# A minibinder and its variants against a Halobaculum DUF7344 protein

The starting design is a 91-residue minibinder that lays a four-stranded sheet against a helical surface of its target, a DUF7344 domain-containing protein from Halobaculum.

Target sequence: MPADDVLRGPSDQSESLEEPIGRYPSTASLPEDDRHRVLASERRRHVLAIASARPAPIPLEALAAAVVAREDADPADDETRERAVISLHHVHLPLLDDHGVVEYDPNERELLA

Starting binder sequence: MKIYYVFVYDKDTGGYARLEIVDGKPNKFFLYGYGNGIPKKILDKVYEAALEAAPLNSVEKIEEKLKNINLDEVLPYAKEKYDVWAELIEQ

The binder's Tyr5, Phe7, Tyr16, Arg18 and Tyr32 gather around target His90, while Phe7, Tyr9, Tyr16 and Trp85 cover target Ile86. Along strand 4, Asp83 lies near target Glu79, Glu87 hydrogen-bonds to target Ser87, and Ile89 rests on target Val91. From a loop, Lys11 forms a salt bridge with target Glu79.

The structures and binding effects described here, however plausible, are computed and not measured. Each design is built on and compared with the reference, meaning the best design so far. Residues belong to the binder unless marked as the target's.

## p.Tyr5Gln/p.Lys11Arg

The p.Tyr5Gln/p.Lys11Arg design ranks worse than the start, which remains the reference. On strand 1, Tyr5 touches target His90 and Val91, whereas glutamine reaches only the valine. Arg11 preserves the salt bridge to target Glu79. The lost aromatic contact is a possible cause, although the two substitutions are not separated.

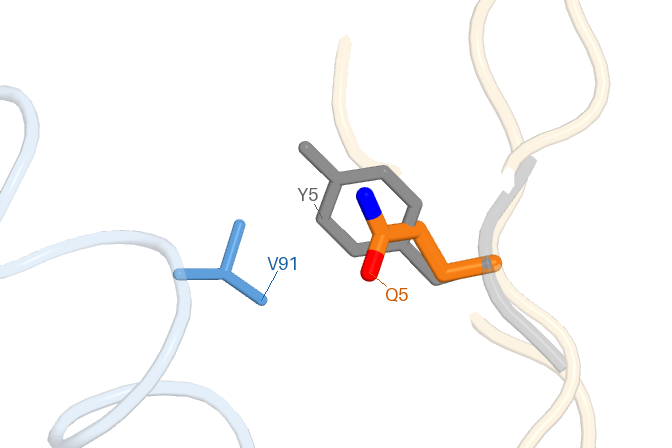
The p.Tyr5Gln site beside target Val91, with the old side chain in gray, the new one in orange and the target in blue. Throughout, dashed lines are the polar contacts of just the one model drawn; the text follows the consensus of the predictions, so the two can differ.

## p.Asp83Asn/p.Ile89Arg

Predicted affinity is far lower with p.Asp83Asn/p.Ile89Arg, and neither substitution is kept. Asparagine removes a negative charge near target Glu79, while arginine puts a long, charged chain where isoleucine met target Val91. The latter seems a poor chemical match, but the complex cannot be modelled reliably enough to assign blame.

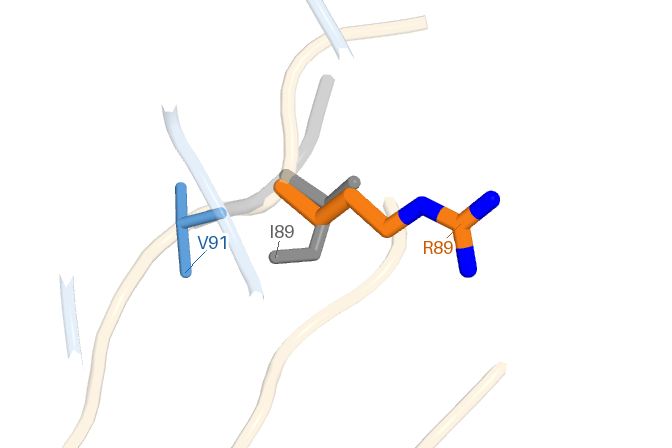
The p.Ile89Arg variant laid onto the earlier pose, near target Val91.

## p.Arg18Gln/p.Glu87His

With p.Arg18Gln/p.Glu87His, the design is expected to be a much weaker binder and is set aside. In the reference, Arg18 on strand 2 leans against target His90, and Glu87 hydrogen-bonds to target Ser87. Both replacements alter reach and charge, and no dependable binding arrangement emerges to show what they do instead.

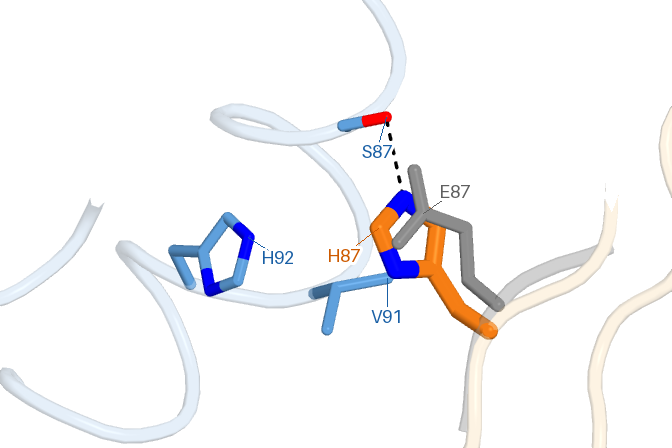
The p.Glu87His site with target Ser87, Val91 and His92.

## p.Phe7Leu/p.Leu88Phe

The pair p.Phe7Leu/p.Leu88Phe ranks far worse, leaving the start as the reference. Phe7 on strand 1 spans target Ile86 and His90, while Leu88 on strand 4 only grazes target Val91. The variant's placement is uncertain. Leucine may cover less surface than the ring did, or the added bulk at position 88 may fit poorly.

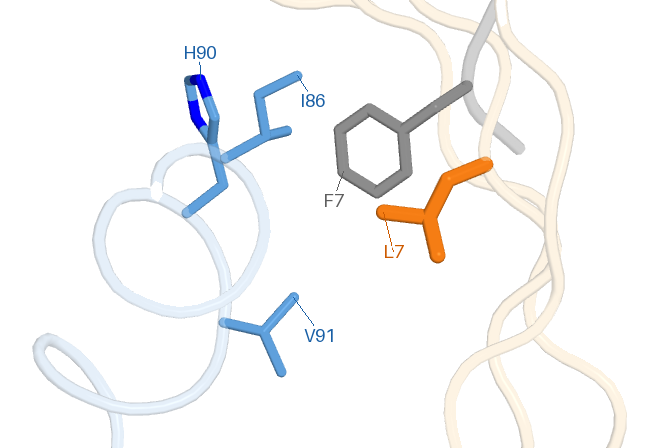
The p.Phe7Leu site with target Ile86, His90 and Val91.

## p.Asp83Met

Predicted affinity is far higher with p.Asp83Met, and this design becomes the reference. Aspartate held its negative charge close to target Glu79; methionine lies against target Glu82 and Arg83. The likely benefit combines relief of repulsion with a flexible, nonpolar chain that suits the carbon stems of charged residues.

Contacts also appear elsewhere. Glu63 forms a salt bridge with target Arg83, Ile89 gains a backbone hydrogen bond with target Ser41, and Glu90 meets target Arg44.

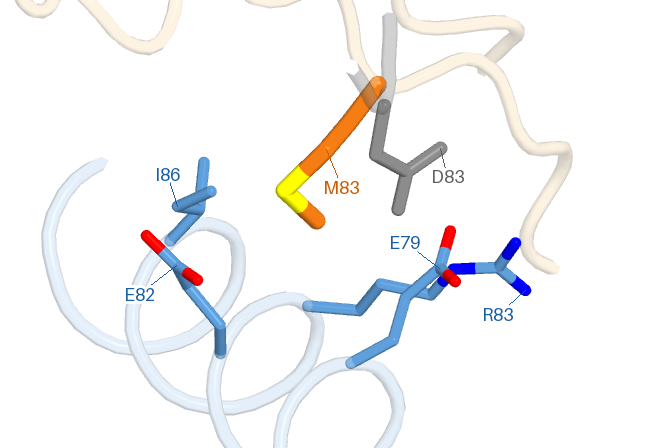
The p.Asp83Met site among target Glu79, Glu82, Arg83 and Ile86.

## p.Met1Phe/p.Glu87Asp

The p.Met1Phe/p.Glu87Asp design ranks far worse and is dropped. Neither residue at position 1 engages the target consistently. In the new reference, Glu87 forms a salt bridge with target Arg43 and hydrogen bonds with target Ser87 and His92. Aspartate, one methylene shorter, keeps those hydrogen bonds but loses the bridge, and Ile89 loses its bond to target Ser41. Despite some gains elsewhere, this suggests that reach matters as well as charge, though position 1 may contribute.

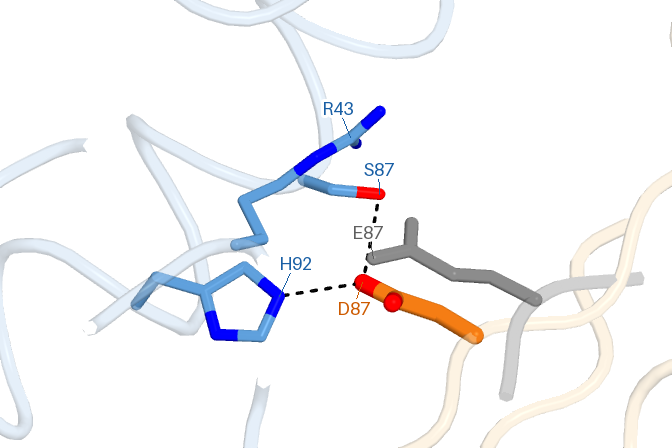
The p.Glu87Asp site with target Arg43, Ser87 and His92.

## p.Tyr5Asn

On its own, p.Tyr5Asn lowers predicted affinity, so the reference stands. The tyrosine ring sits against target Val91, which the shorter, polar asparagine scarcely reaches. Phe7 and Arg18 pick up contact with that valine, apparently without making up the loss in this background.

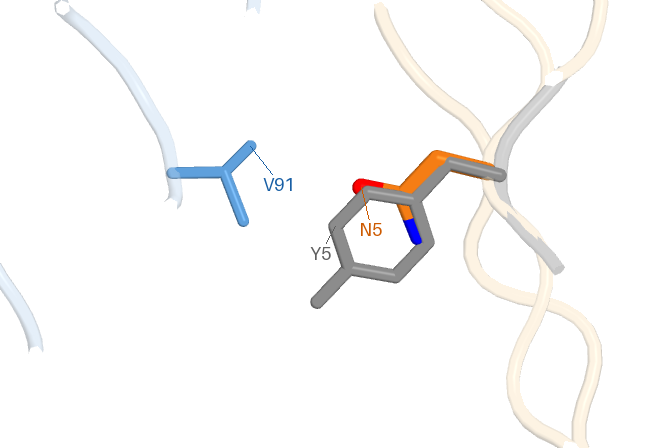
The p.Tyr5Asn site beside target Val91.

## p.Phe7Val/p.Arg18Gly

A much weaker binder is expected from p.Phe7Val/p.Arg18Gly, which is not kept. Both original residues touch the target only lightly here, around target Val91. After substitution the binder shifts: Val7 meets target Ile86, Gly18 has no lasting contact, and Glu63 loses its salt bridge to target Arg83. The larger side chains may help seat the sheet, and glycine may also loosen strand 2.

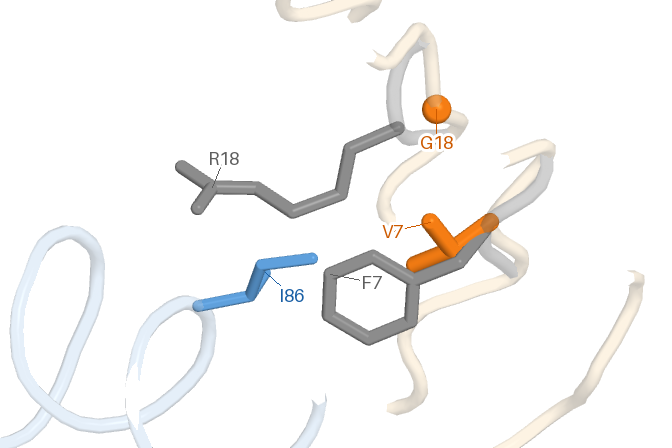
The p.Phe7Val/p.Arg18Gly sites with target Ile86, the old binder laid onto the new pose.

## p.Tyr4Ile/p.Tyr16Thr

The p.Tyr4Ile/p.Tyr16Thr design ranks better, and both substitutions pass into the reference. Position 4 has no stable target contact before or after, and Thr16 touches target His90 as tyrosine did. Nearby, Phe7 settles against target Ser87 and Val91, and Tyr9 gains a hydrogen bond to target Glu82. Both new residues are β-branched and suit strands, so they may steady the sheet, but neither can be credited alone.

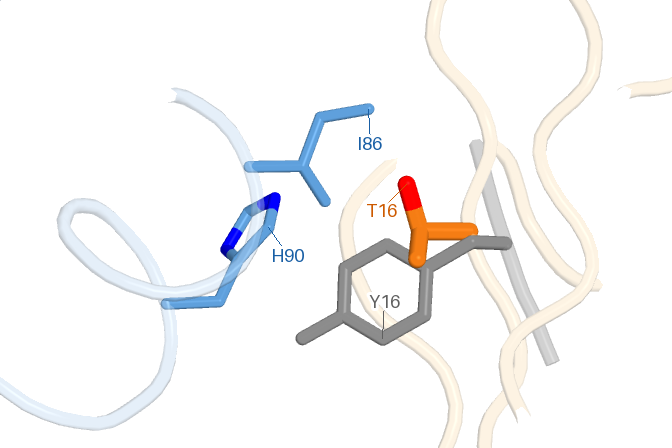
The p.Tyr16Thr site with target Ile86 and His90.

## p.Val84Arg

Predicted affinity is essentially unchanged by p.Val84Arg, and the reference keeps valine. Either residue at this strand 4 position only brushes target Arg83, which may explain the tolerance. Elsewhere, Arg18 gains contact with target His90 while Ile89 loses its backbone bond with target Ser41.

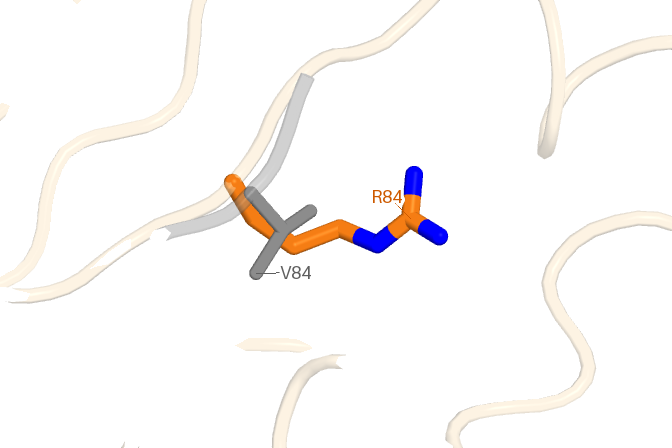
The p.Val84Arg site, with no target residue close enough to draw.

## p.Leu56Glu

The p.Leu56Glu design ranks about level with the reference and is not carried forward. Position 56 lies in the binder's first helix, where neither leucine nor glutamate makes a persistent target contact. The added charge presumably has little influence on the interface.

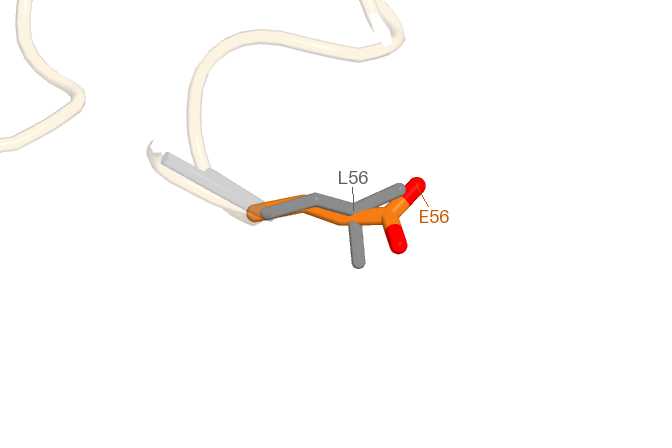
The p.Leu56Glu site, with no target residue in drawing range.

## p.Lys11Arg/p.Ile89Trp

With p.Lys11Arg/p.Ile89Trp, predicted affinity is far lower, and the reference holds. Arg11 forms a salt bridge to target Glu79 that lysine lacks in this reference. Trp89 retains isoleucine's contacts with target Val91 and His92 and extends to target Arg44 and Leu95, but its backbone hydrogen bond moves from target Ser41 to target Arg44.

Meanwhile, Glu90 loses its salt bridge to target Arg37, and Tyr9 its hydrogen bond to target Glu82. The bulky ring may gain surface at the expense of polar pairing, although its effect is not isolated.

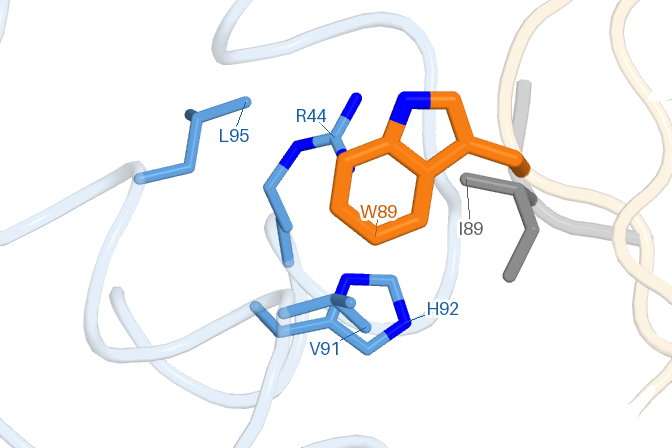
The p.Ile89Trp site among target Arg44, Val91, His92 and Leu95.

## p.Tyr9Asn/p.Glu87Gln

The p.Tyr9Asn/p.Glu87Gln design is expected to be a weaker binder and is not retained. Asn9 still touches target Ile86 but lacks tyrosine's hydrogen bond to target Glu82. Gln87 keeps the bond to target Ser87 while giving up both the bond to target His92 and the salt bridge to target Arg43. Lost reach at position 9, lost charge at position 87, or both could be responsible.

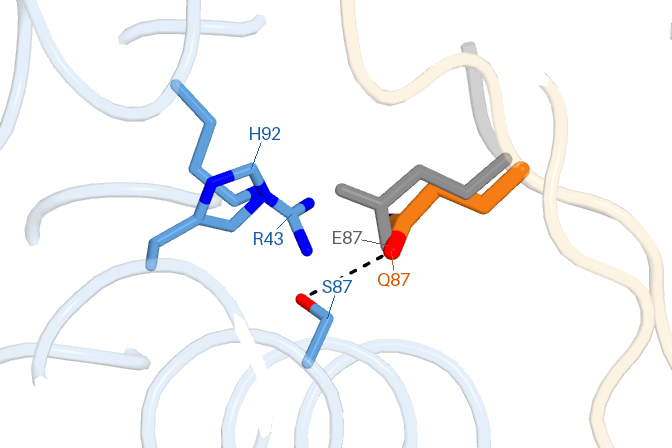
The p.Glu87Gln site with target Arg43, Ser87 and His92.

## p.Tyr5Asn/p.Val84Ile

Together, p.Tyr5Asn/p.Val84Ile give higher predicted affinity, and the design becomes the reference. Asn5 again has less contact than tyrosine with target Val91, which Arg18 now meets. Ile84, like valine, only skims target Arg83. Since p.Tyr5Asn alone ranked worse in an earlier background, the gain may involve Ile84 or the intervening changes at positions 4 and 16. The contacts do not explain it.

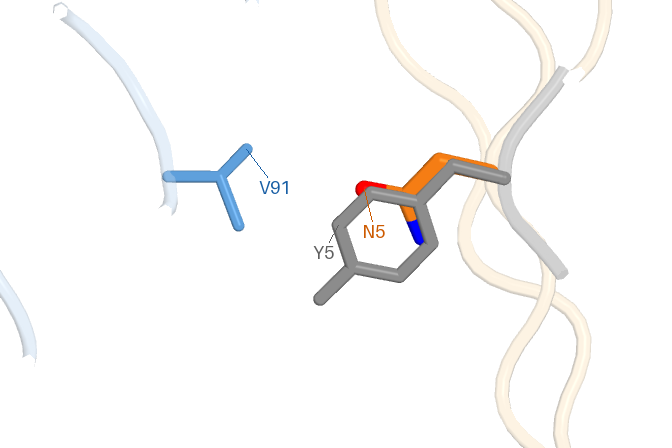
The p.Tyr5Asn site in this design, with target Val91.

## p.Ile84Asp/p.Glu90Leu

The combination p.Ile84Asp/p.Glu90Leu ranks far worse and is discarded. In the reference, Glu90 at the end of strand 4 touches target Ala40 and forms salt bridges with target Arg37 and Arg44, which leucine cannot do. Ile84 hardly touches the target, but aspartate is generally unfavorable in strands. Either change could matter, and the variant has no trustworthy bound model.

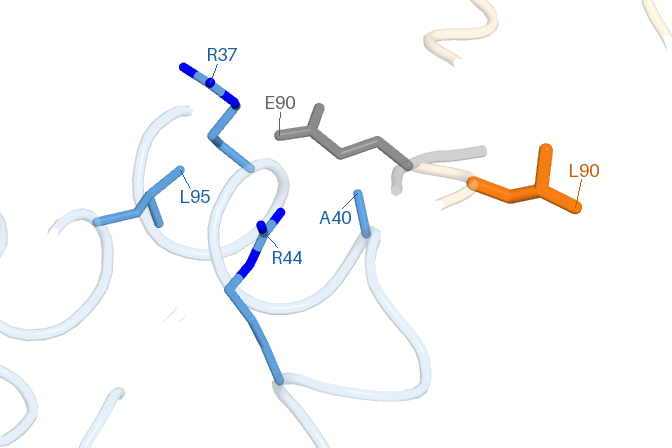
The p.Glu90Leu variant laid onto the earlier pose, with target Arg37, Ala40, Arg44 and Leu95.

## p.Glu87Gly/p.Ile89Val

Predicted affinity is lower for p.Glu87Gly/p.Ile89Val, so the reference is unchanged. Glycine abandons the polar links to target Arg43, Ser87 and His92. Val89 preserves the backbone bond with target Ser41 but no longer rests on target Val91 and His92. Both substitutions thin the contacts of strand 4, and they may share the cost.

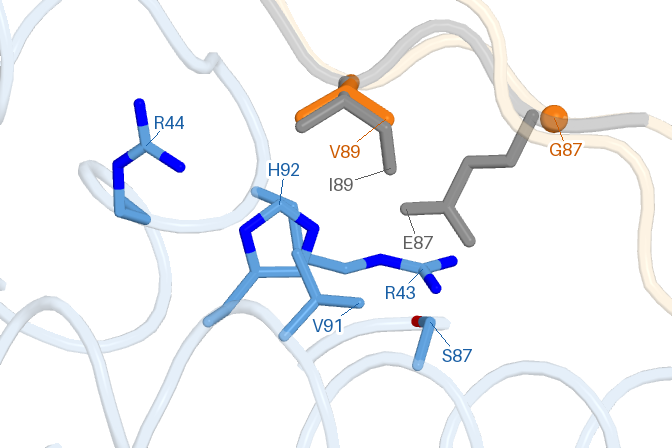
The p.Glu87Gly/p.Ile89Val sites with target Arg43, Arg44, Ser87, Val91 and His92.

## p.Arg18Val/p.Gln91Met

The p.Arg18Val/p.Gln91Met design is expected to bind about as well as the reference and does not replace it. Val18 loses arginine's contact with target Val91, with no evident net cost. At the binder's C-terminus, Met91 keeps glutamine's hydrogen bond to target Ala40. That bond joins two backbones, so it plausibly depends little on the side chain.

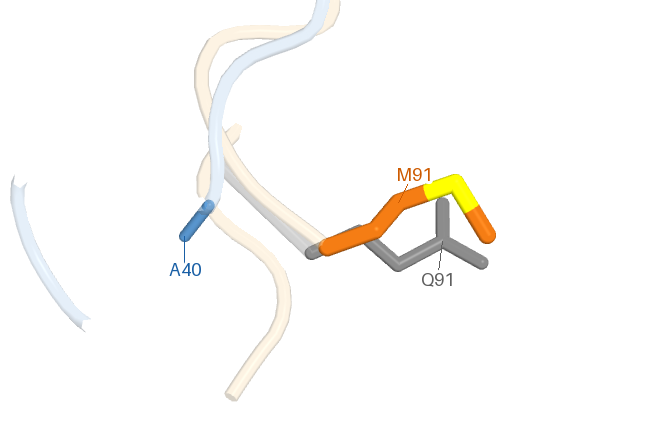
The p.Gln91Met site beside target Ala40.

## p.Ile84Met

With p.Ile84Met, the design ranks about the same, and isoleucine stays. Both side chains make only glancing contact with target Arg83. As with arginine earlier, a longer chain here appears to find nothing more to grip.

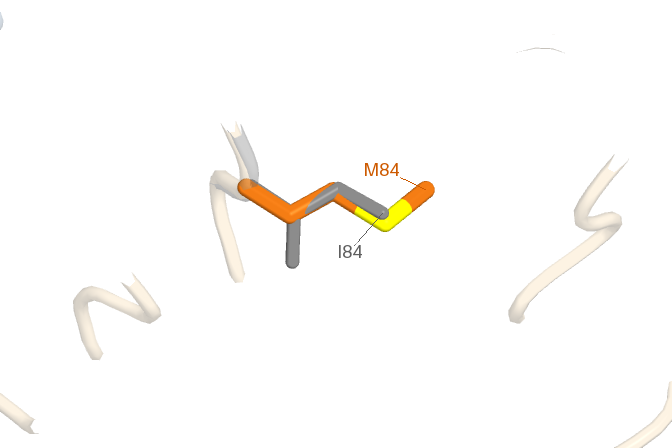
The p.Ile84Met site, with no target residue near enough to show.

## p.Phe7Leu/p.Trp85Gln

The p.Phe7Leu/p.Trp85Gln design has far lower predicted affinity and is not adopted. In the reference, Phe7 covers target Ile86, Ser87 and Val91, while Trp85 lies over target Arg83 and Ile86. The variant cannot be placed with confidence. Removing both rings probably strips much of the nonpolar cover from target Ile86, but their separate contributions are unknown.

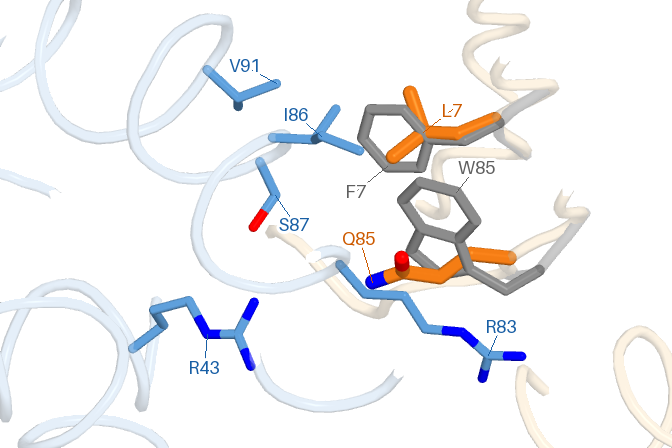
The p.Phe7Leu/p.Trp85Gln variant laid onto the earlier pose, with target Arg43, Arg83, Ile86, Ser87 and Val91.

## The resulting design

The best design overall carries p.Tyr4Ile/p.Tyr5Asn/p.Tyr16Thr/p.Asp83Met/p.Val84Ile. It ranks far better than the start, and its interface is predicted with confidence.

Final binder sequence: MKIINVFVYDKDTGGTARLEIVDGKPNKFFLYGYGNGIPKKILDKVYEAALEAAPLNSVEKIEEKLKNINLDEVLPYAKEKYMIWAELIEQ

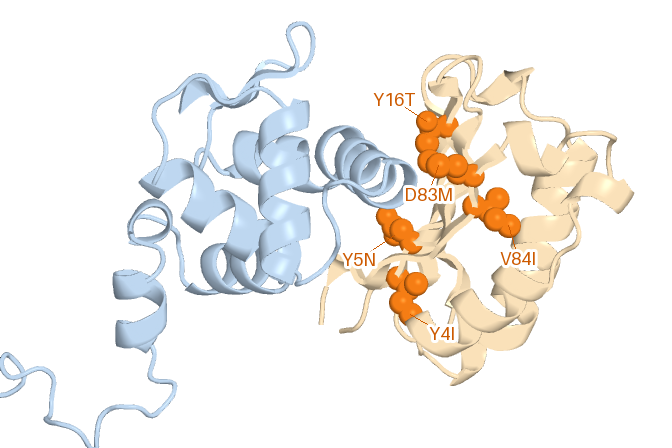
The whole final complex, with the target in pale blue, the binder in pale orange and the side chains that differ from the start as orange spheres.

## What this target wants from a binder

The predictions favor a sheet that covers target Ile86, His90 and Val91, with aromatic side chains at binder positions 7, 9 and 85, and with Thr16 and Tyr32 meeting the histidine. Beside target Glu79 and Glu82, they favor methionine over aspartate at position 83, the only large gain traced to a single substitution.

Farther along strand 4, the favored pattern is Glu87 facing target Arg43, Ser87 and His92, and Glu90 facing target Arg37 and Arg44. Between them, a medium-sized nonpolar residue, Ile89, touches target Val91 and His92 and makes a backbone bond with target Ser41. These preferences, like those for the rings, rest on paired substitutions and are less certain individually.

The predictions argue against shrinking those rings, shortening or neutralizing Glu87, removing the charge of Glu90, placing a bulky or charged residue at position 89, and introducing glycine into the strands. Positions 56 and 91 appear more permissive, as do position 18 with valine and position 84 with arginine or methionine.